Our target is the TipAS antibiotic-recognition domain protein from Terricaulis silvestris. The site is a mostly helical surface, mixing hydrophobic and charged side chains, that includes the start of the chain.

Here is the target sequence: MSGGQARLMALVEKNYTAEQRQKMQQLPRQEELRINAGWDSLFEDIAKLGPDPDTRSAKAQELGKRAHALLKDFSQGDAGIFTSAVAMNRDIARDPDLARLRGQEYWPFIDKVLTDLKLIDRA

And here is our starting binder, a 70-residue miniprotein: PKRELTDEELRELIRELLEVNPGFYYRKYMKYVDRGVDPEILKRVFDIPFEMPDVDDVEEIVREVRRRFR

Predicted complex (target, then binder):
């Protein structure tokens, strides 16, 4: 995966303003650890649904609401950062090399669930 | 002269990259830029985990970084 860092940084510059990137740096380390652990736990629970899970089930909606809360925590309540984080994950999922990164295989499921719940805008 | 990562900094960075989701990689990159590490050295170090995606052993990745920078 040559140049993966460069592609990832280009997506950061595309999706976040300089001011948003500065605010993202202010997230406390303890919050980063908690949010990261929350994503890992969520990915594990999504994996337990097996292949091709029902995105409209009560369980899927529960998992989607957990993803929504994690995105809110990541954004520190900033609606612009929240929107940019969704766009960032969508761009990563479209890149075959970046989509192999930790947990990114579950983003299409999360995206569909959040879209169906009307918690994020349609792609 | 260009500031490089210390051995301890390199181990910590590699550990962090193995432990966090990609949404946090920018924060890790900027942490060391803010400490004065040469951005070109950082870019090359950051690419190594992308090139070794199945390796989860910090010391194995550190050895490869050291090999490439010698």

Every structure I describe, and every gain, loss or tie, is a computational estimate rather than a measurement. Mutations are always in the binder, and the residues they touch belong to the target. Each design is built on the incumbent, the best so far.

We begin with phenylalanine 24 to tyrosine, lysine 28 to arginine, aspartate 47 to glycine and phenylalanine 50 to glutamate. Phe24 rests against target Glu32, Ile35, Asn36 and Phe74, and Lys28 pairs with Glu32. Asp47 hydrogen-bonds to the Gln5 backbone, while Phe50 covers a patch including Leu98 and Leu101. Versus the incumbent, this is probably a much weaker binder. No reliable pose emerges. A charge on that leucine patch could be costly, but no mutation is isolated.

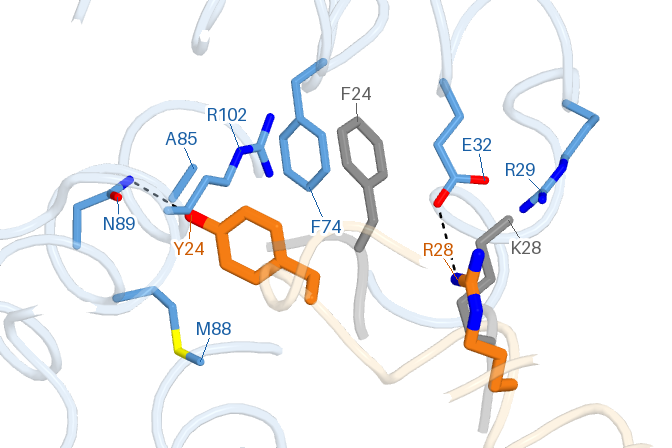
Phenylalanine 24 to tyrosine and lysine 28 to arginine near target Arg29, Glu32 and Phe74, with old side chains gray, new ones orange and target residues blue. Throughout, dashed lines are the polar contacts of just the one model drawn; some don't hold up in repeat predictions, and the text doesn't count them.

Next is arginine 27 to lysine, in the second helix. Arg27 forms a salt bridge with target Glu32 and hydrogen-bonds to the backbone of Met24, Gln25 and Leu27. Binding is expected to decrease. Lysine keeps the salt bridge and the Leu27 bond but loses the other backbone bonds, presumably because it lacks arginine's broad spread of donors.

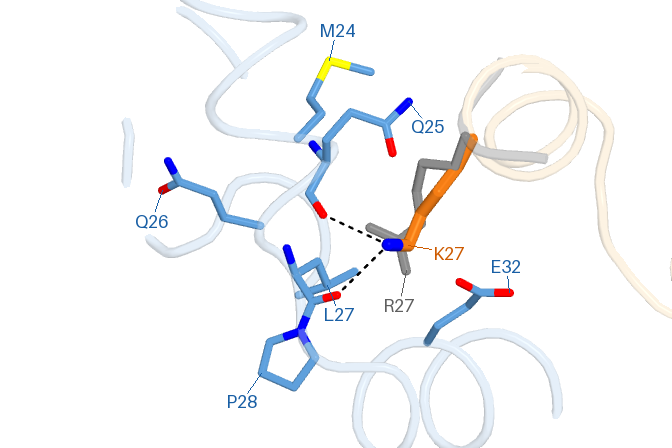
Arginine 27 to lysine, beside target Met24, Gln25, Leu27 and Glu32.

Now take phenylalanine 24 to histidine, lysine 28 to asparagine and aspartate 47 to glycine. The originals meet the target's Phe74 patch, Glu32 and Gln5, respectively. It would seem that these mutations leave predicted affinity far lower. The binder has no dependable placement, perhaps because hydrophobic contact, a charge pair and a hydrogen bond are all compromised together.

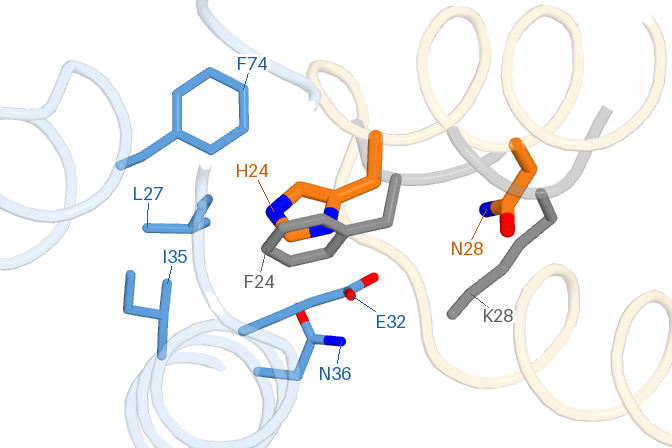
Phenylalanine 24 to histidine and lysine 28 to asparagine, near target Glu32, Ile35 and Phe74.

The next design combines glutamate 19 to threonine, phenylalanine 24 to leucine, arginine 27 to glutamate and glutamate 51 to lysine. Glu19 makes a backbone hydrogen bond with target Asn36, Phe24 and Arg27 both meet Glu32, and Glu51 grazes Met1 and Ser2. The predicted binding outlook is strongly negative. The pose is uncertain, and putting an acid where arginine paired with Glu32 is one plausible cause.

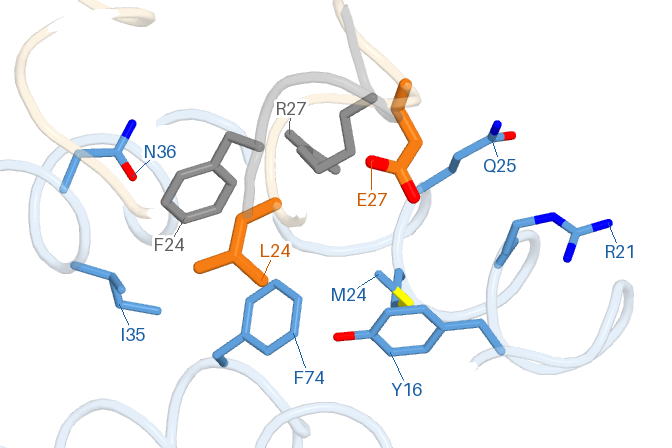
Arginine 27 to glutamate and phenylalanine 24 to leucine, with target Gln25, Ile35 and Phe74.

Consider tyrosine 29 to leucine, where the second-helix tyrosine only brushes target Gln5. Modelled binding drops sharply, and no trustworthy complex forms. So light a contact does not explain this; the ring may help support the binder's own helices.

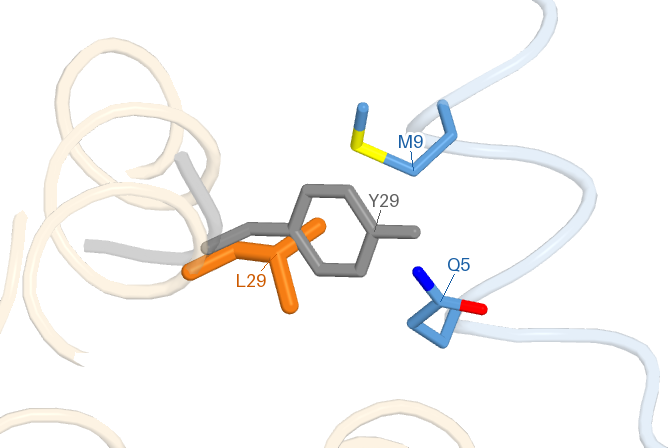
Tyrosine 29 to leucine, near target Gln5 and Met9.

Now come valine 20 to serine, proline 22 to valine and arginine 27 to lysine. Val20, in a loop, touches target Asn36, Pro22 lies against Leu101 and Arg102, and Arg27 pairs with Glu32. Per the model, the combination probably enhances recognition, and it becomes the incumbent. Val22 reaches hydrophobic Leu8, Ile92 and Leu101, Ser20 makes little contact, and binder Asn21 gains target Trp39. Since Lys27 alone was unfavorable, the benefit likely comes from the other mutations.

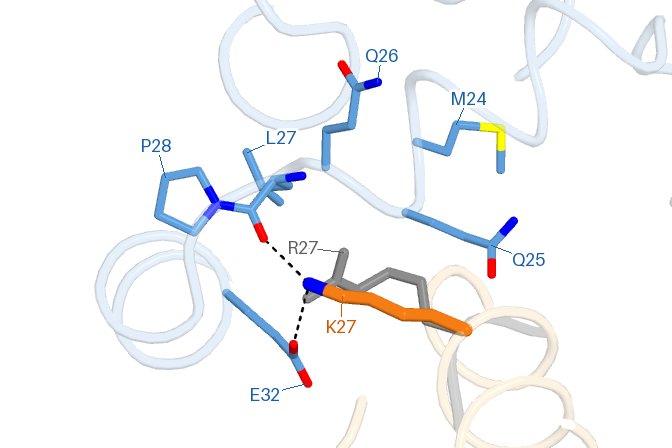
Arginine 27 to lysine, with target Gln25, Leu27 and Glu32.

We then try leucine 18 to phenylalanine, tyrosine 29 to threonine, proline 49 to alanine and glutamate 51 to methionine. Leu18 makes a backbone bond with target Arg102, Tyr29 now leans on Met9, Pro49 skims Leu101, and Glu51 touches Met1. Against the incumbent, this variant probably binds far more weakly. Phe18 keeps its bond, but Thr29 loses Met9, and Ala49 and Met51 make no lasting contact. Removing the Tyr29 ring is again a suspect.

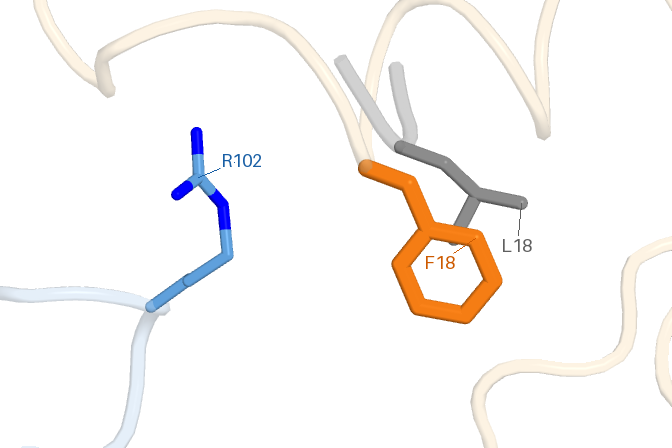
Leucine 18 to phenylalanine, beside target Arg102.

Next are phenylalanine 24 to glycine, lysine 28 to methionine, tyrosine 29 to alanine and phenylalanine 50 to methionine. In order, their partners include target Phe74, Glu32, Met9 and Leu101. Binding is expected to fall steeply. No convincing pose remains, plausibly because so much aromatic surface disappears along with a salt bridge.

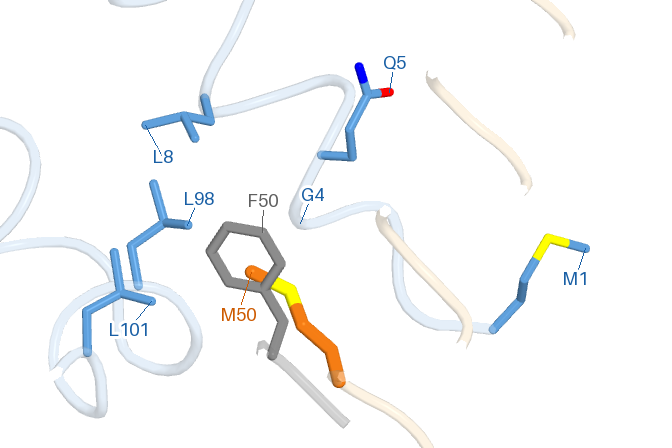
Phenylalanine 50 to methionine, among target Gly4, Leu8, Leu98 and Leu101.

Take serine 20 to leucine, valine 22 to isoleucine, lysine 28 to tyrosine and aspartate 47 to glutamate. Ser20 grazes target Glu32 and Asn36, Val22 sits by Ile92, Lys28 pairs with Glu32 close to Arg29, and Asp47 bonds to the Gly4 and Gln5 backbone. Predicted affinity appears to end up much lower. Ile22 adds Gln104, Leu20 gains a backbone bond with Arg102, and Tyr28 hydrogen-bonds to Arg29 and Glu32. These may not repay the lost salt bridge, Gly4 bond and Trp39 contact.

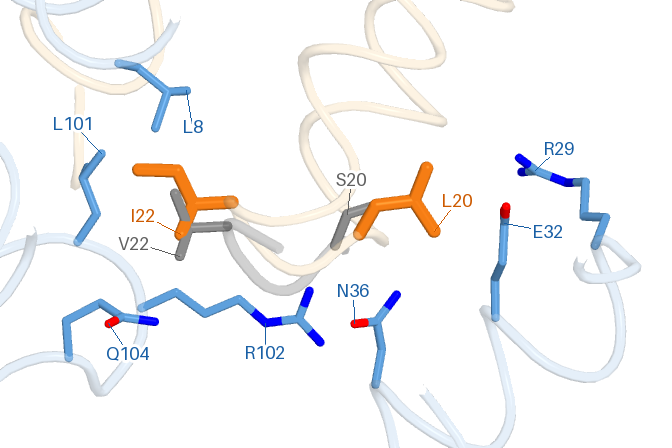
Valine 22 to isoleucine and serine 20 to leucine, near target Leu8, Asn36, Leu101 and Arg102.

Now we have glutamate 19 to threonine, phenylalanine 24 to tyrosine, lysine 27 to alanine and aspartate 34 to glutamate. Glu19 and Asp34 touch the target only lightly, while Phe24 meets Phe74 and Lys27 pairs with Glu32. The computed outlook for binding is very poor. The complex is unresolved, and the changes at the more engaged positions, 24 and 27, seem the likelier causes.

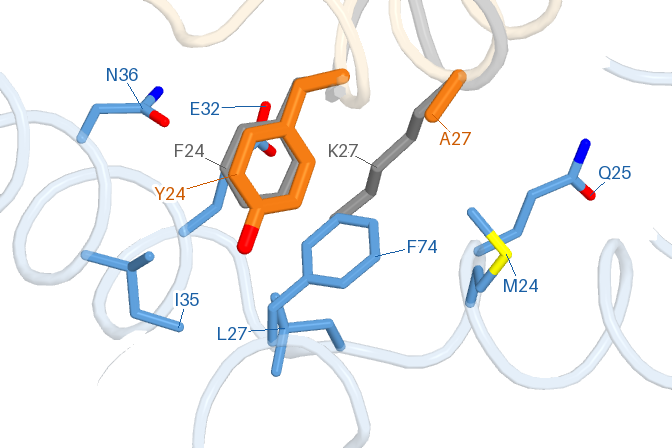
Phenylalanine 24 to tyrosine and lysine 27 to alanine, with target Gln25, Glu32 and Phe74.

Consider proline 49 to isoleucine, in the third helix, where the proline just brushes target Leu101. Predicted binding rises greatly, making this the incumbent. Ile49 has no persistent target contact, but binder Tyr29 and Lys43 gain Gln5 and Asp47 gains Gly3, while Val22 loses Leu8 and Leu101. The effect looks indirect. Isoleucine restores a backbone hydrogen-bond donor and may steady the helix, though the earlier design containing alanine here fared badly.

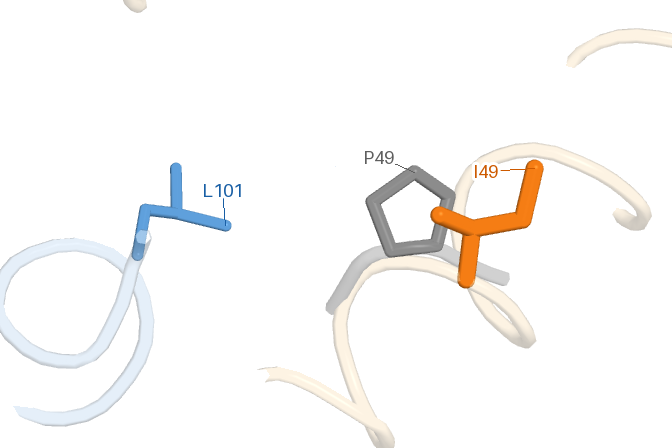
Proline 49 to isoleucine, near target Leu101.

Nearby is phenylalanine 46 to histidine, whose original ring lies against target Gln5. The model suggests this severely impairs recognition. Histidine still touches Gln5, but binder Tyr29 loses Met9 and Asp47 loses Gly3 and Gly4. A smaller, more polar ring may seat this region less well.

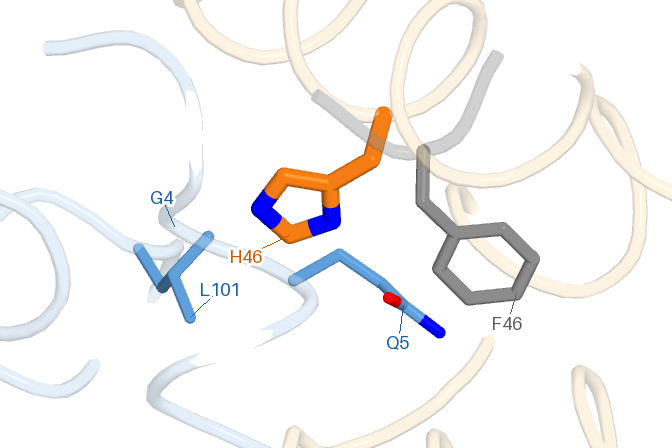
Phenylalanine 46 to histidine, with target Gly4, Gln5 and Leu101.

Next come glutamate 19 to tyrosine, asparagine 21 to phenylalanine and lysine 27 to arginine. Glu19 skims target Asn36 and Asp40, Asn21 touches Trp39 and makes a backbone bond with Asn36, and Lys27 pairs with Glu32. Versus the incumbent, this is probably an equally good binder, so we do not adopt it. Phe21 adds Phe74, Arg27 recovers its backbone bonds, and Tyr19 stays peripheral. The contacts do not explain why no gain follows.

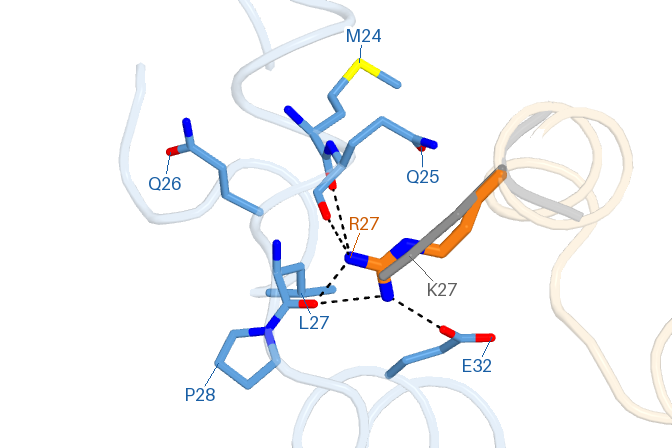
Lysine 27 to arginine, beside target Met24, Gln25, Leu27 and Glu32.

We turn to serine 20 to leucine, asparagine 21 to valine, lysine 27 to histidine and methionine 30 to tyrosine. Ser20 and Met30 make glancing contacts, Asn21 meets target Trp39, and Lys27 pairs with Glu32. We expect binding to decrease greatly. No credible pose appears. Mostly neutral histidine may be a poor partner for Glu32, though the loop mutations could also matter.

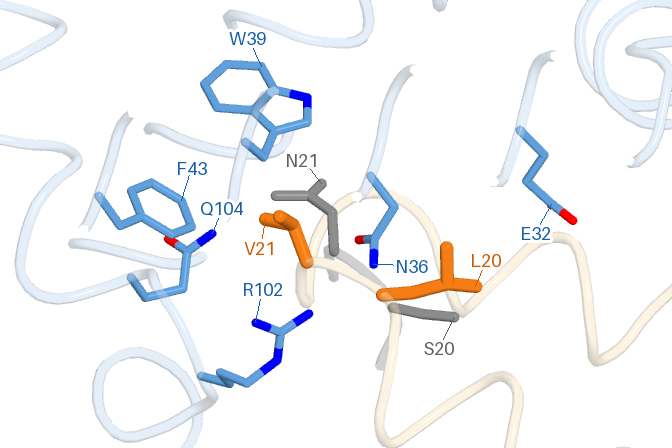
Asparagine 21 to valine and serine 20 to leucine, near target Asn36, Trp39 and Phe43.

Now take methionine 30 to tyrosine, aspartate 34 to asparagine, lysine 43 to alanine and phenylalanine 50 to tyrosine. Met30 and Asp34 graze target Gln25, Lys43 touches Gln5, and Phe50 covers Gly4, Gln5, Leu8, Leu98 and Leu101. These seem to leave predicted affinity higher, and all are carried forward. Tyr30 reaches Met9, Asn34 sits clear, and Ala43 keeps Gln5. Tyr50 gives up Leu8 and Leu98 but touches Met1 and hydrogen-bonds to Gln5, while binder Asp47 gains a backbone bond with Met1. A better grip on the target's N-terminus may be the shared benefit.

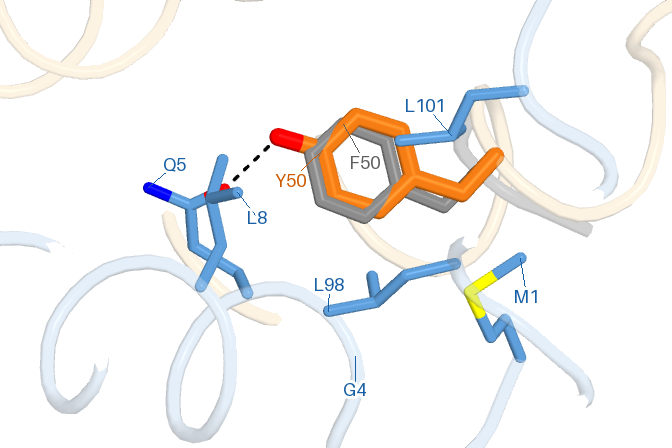
Phenylalanine 50 to tyrosine, among target Met1, Gly4, Gln5 and Leu101.

Then we have glutamate 19 to asparagine, valine 22 to glutamate and glutamate 51 to glutamine. Glu19 is peripheral, Val22 contacts target Ile92 and Gln104, and Glu51 bonds to the Met1 backbone. The modelled outlook is strongly negative, with no settled pose. Forcing a carboxylate toward hydrophobic Ile92 could be the problem.

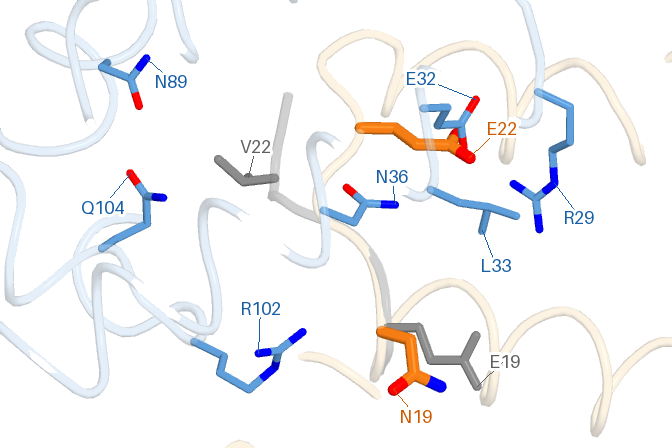
Valine 22 to glutamate and glutamate 19 to asparagine, laid onto the incumbent's pose near target Asn36, Arg102 and Gln104.

Consider leucine 18 to methionine, valine 22 to alanine, lysine 27 to leucine and phenylalanine 46 to alanine. The originals engage target Arg102, Ile92, Glu32 and Gln5, respectively. Computed binding drops a long way. Met18 loses its bond, Ala22 shifts to Leu101, and Leu27 trades the salt bridge for contact with target Arg21 and Met24. Ala46 keeps Gln5, but binder Asp47 loses backbone bonds, echoing the histidine result. Several losses probably add up.

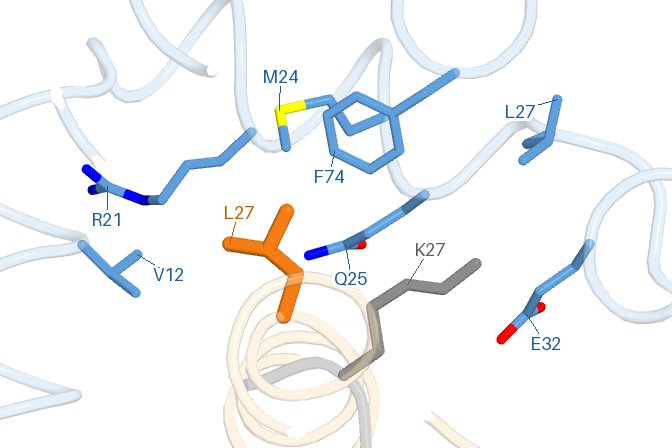
Lysine 27 to leucine, with target Arg21, Met24 and Glu32.

Next is alanine 43 to valine, where alanine touches target Gln5. Per the model, recognition is probably badly impaired. Valine adds Ala6 and Met9, yet across the interface binder Asn21 loses Trp39 and Val22 loses Ile92. Since lysine was accommodated earlier, branching near the backbone, rather than size alone, may be displacing the binder.

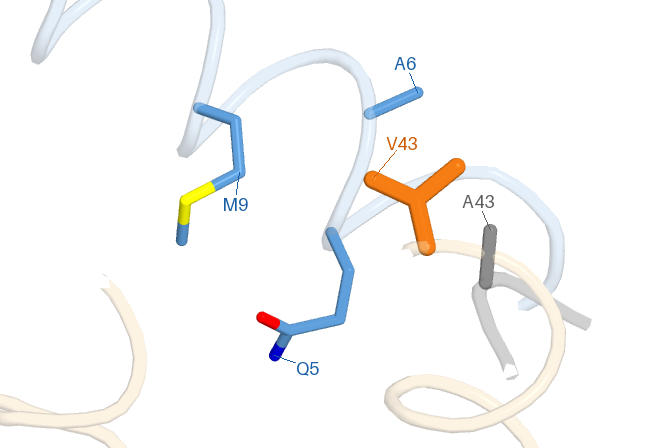
Alanine 43 to valine, against target Gln5, Ala6 and Met9.

Now take phenylalanine 24 to tyrosine by itself. The ring contacts target Leu27, Glu32, Ile35, Asn36 and Phe74. Compared with the incumbent, this is probably the weaker binder. Tyrosine loses Ile35 and Asn36, suggesting that its hydroxyl fits this largely hydrophobic spot poorly.

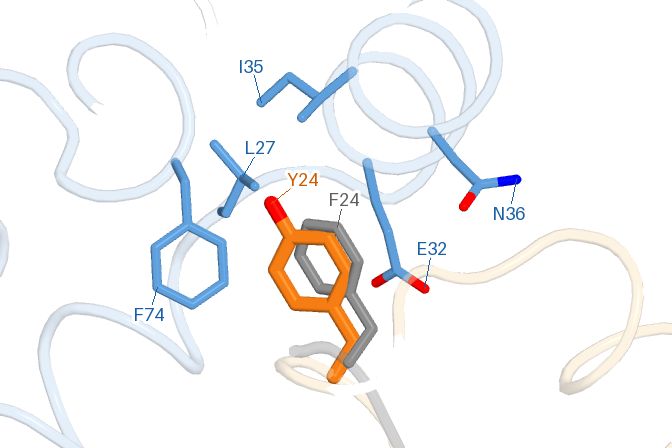
Phenylalanine 24 to tyrosine, among target Leu27, Ile35, Asn36 and Phe74.

The best design overall therefore carries Ser20, Val22, Lys27, Tyr30, Asn34, Ala43, Ile49 and Tyr50. It has a confidently modelled interface and is predicted to bind far better than the start.

Its sequence is: PKRELTDEELRELIRELLESNVGFYYKKYYKYVNRGVDPEILARVFDIIYEMPDVDDVEEIVREVRRRFR

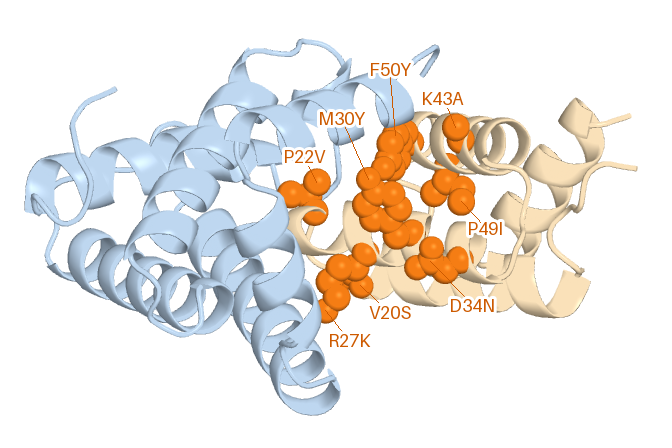
The final complex, with the target pale blue, the binder pale orange and the changed side chains as orange spheres.

So what does this target want? In the binder's second helix, the predictions favor phenylalanine at 24 against target Ile35 and Phe74, positive charges at 27 and 28 facing Glu32, and a compact hydrophobic residue at 22 near Ile92. Tyrosines at 25, 26, 29 and 30 cover the target's Leu8, Met9 and Val12, although 25 and 26 were never varied.

In the third helix, they favor phenylalanine at 46, aspartate at 47 to bond with the target's N-terminal backbone, isoleucine over proline at 49, and an aromatic ring at 50. They argue against valine at 43, histidine at 46, leucine at 29 and tyrosine at 24 and, less certainly, against acids at 22, 27 or 50.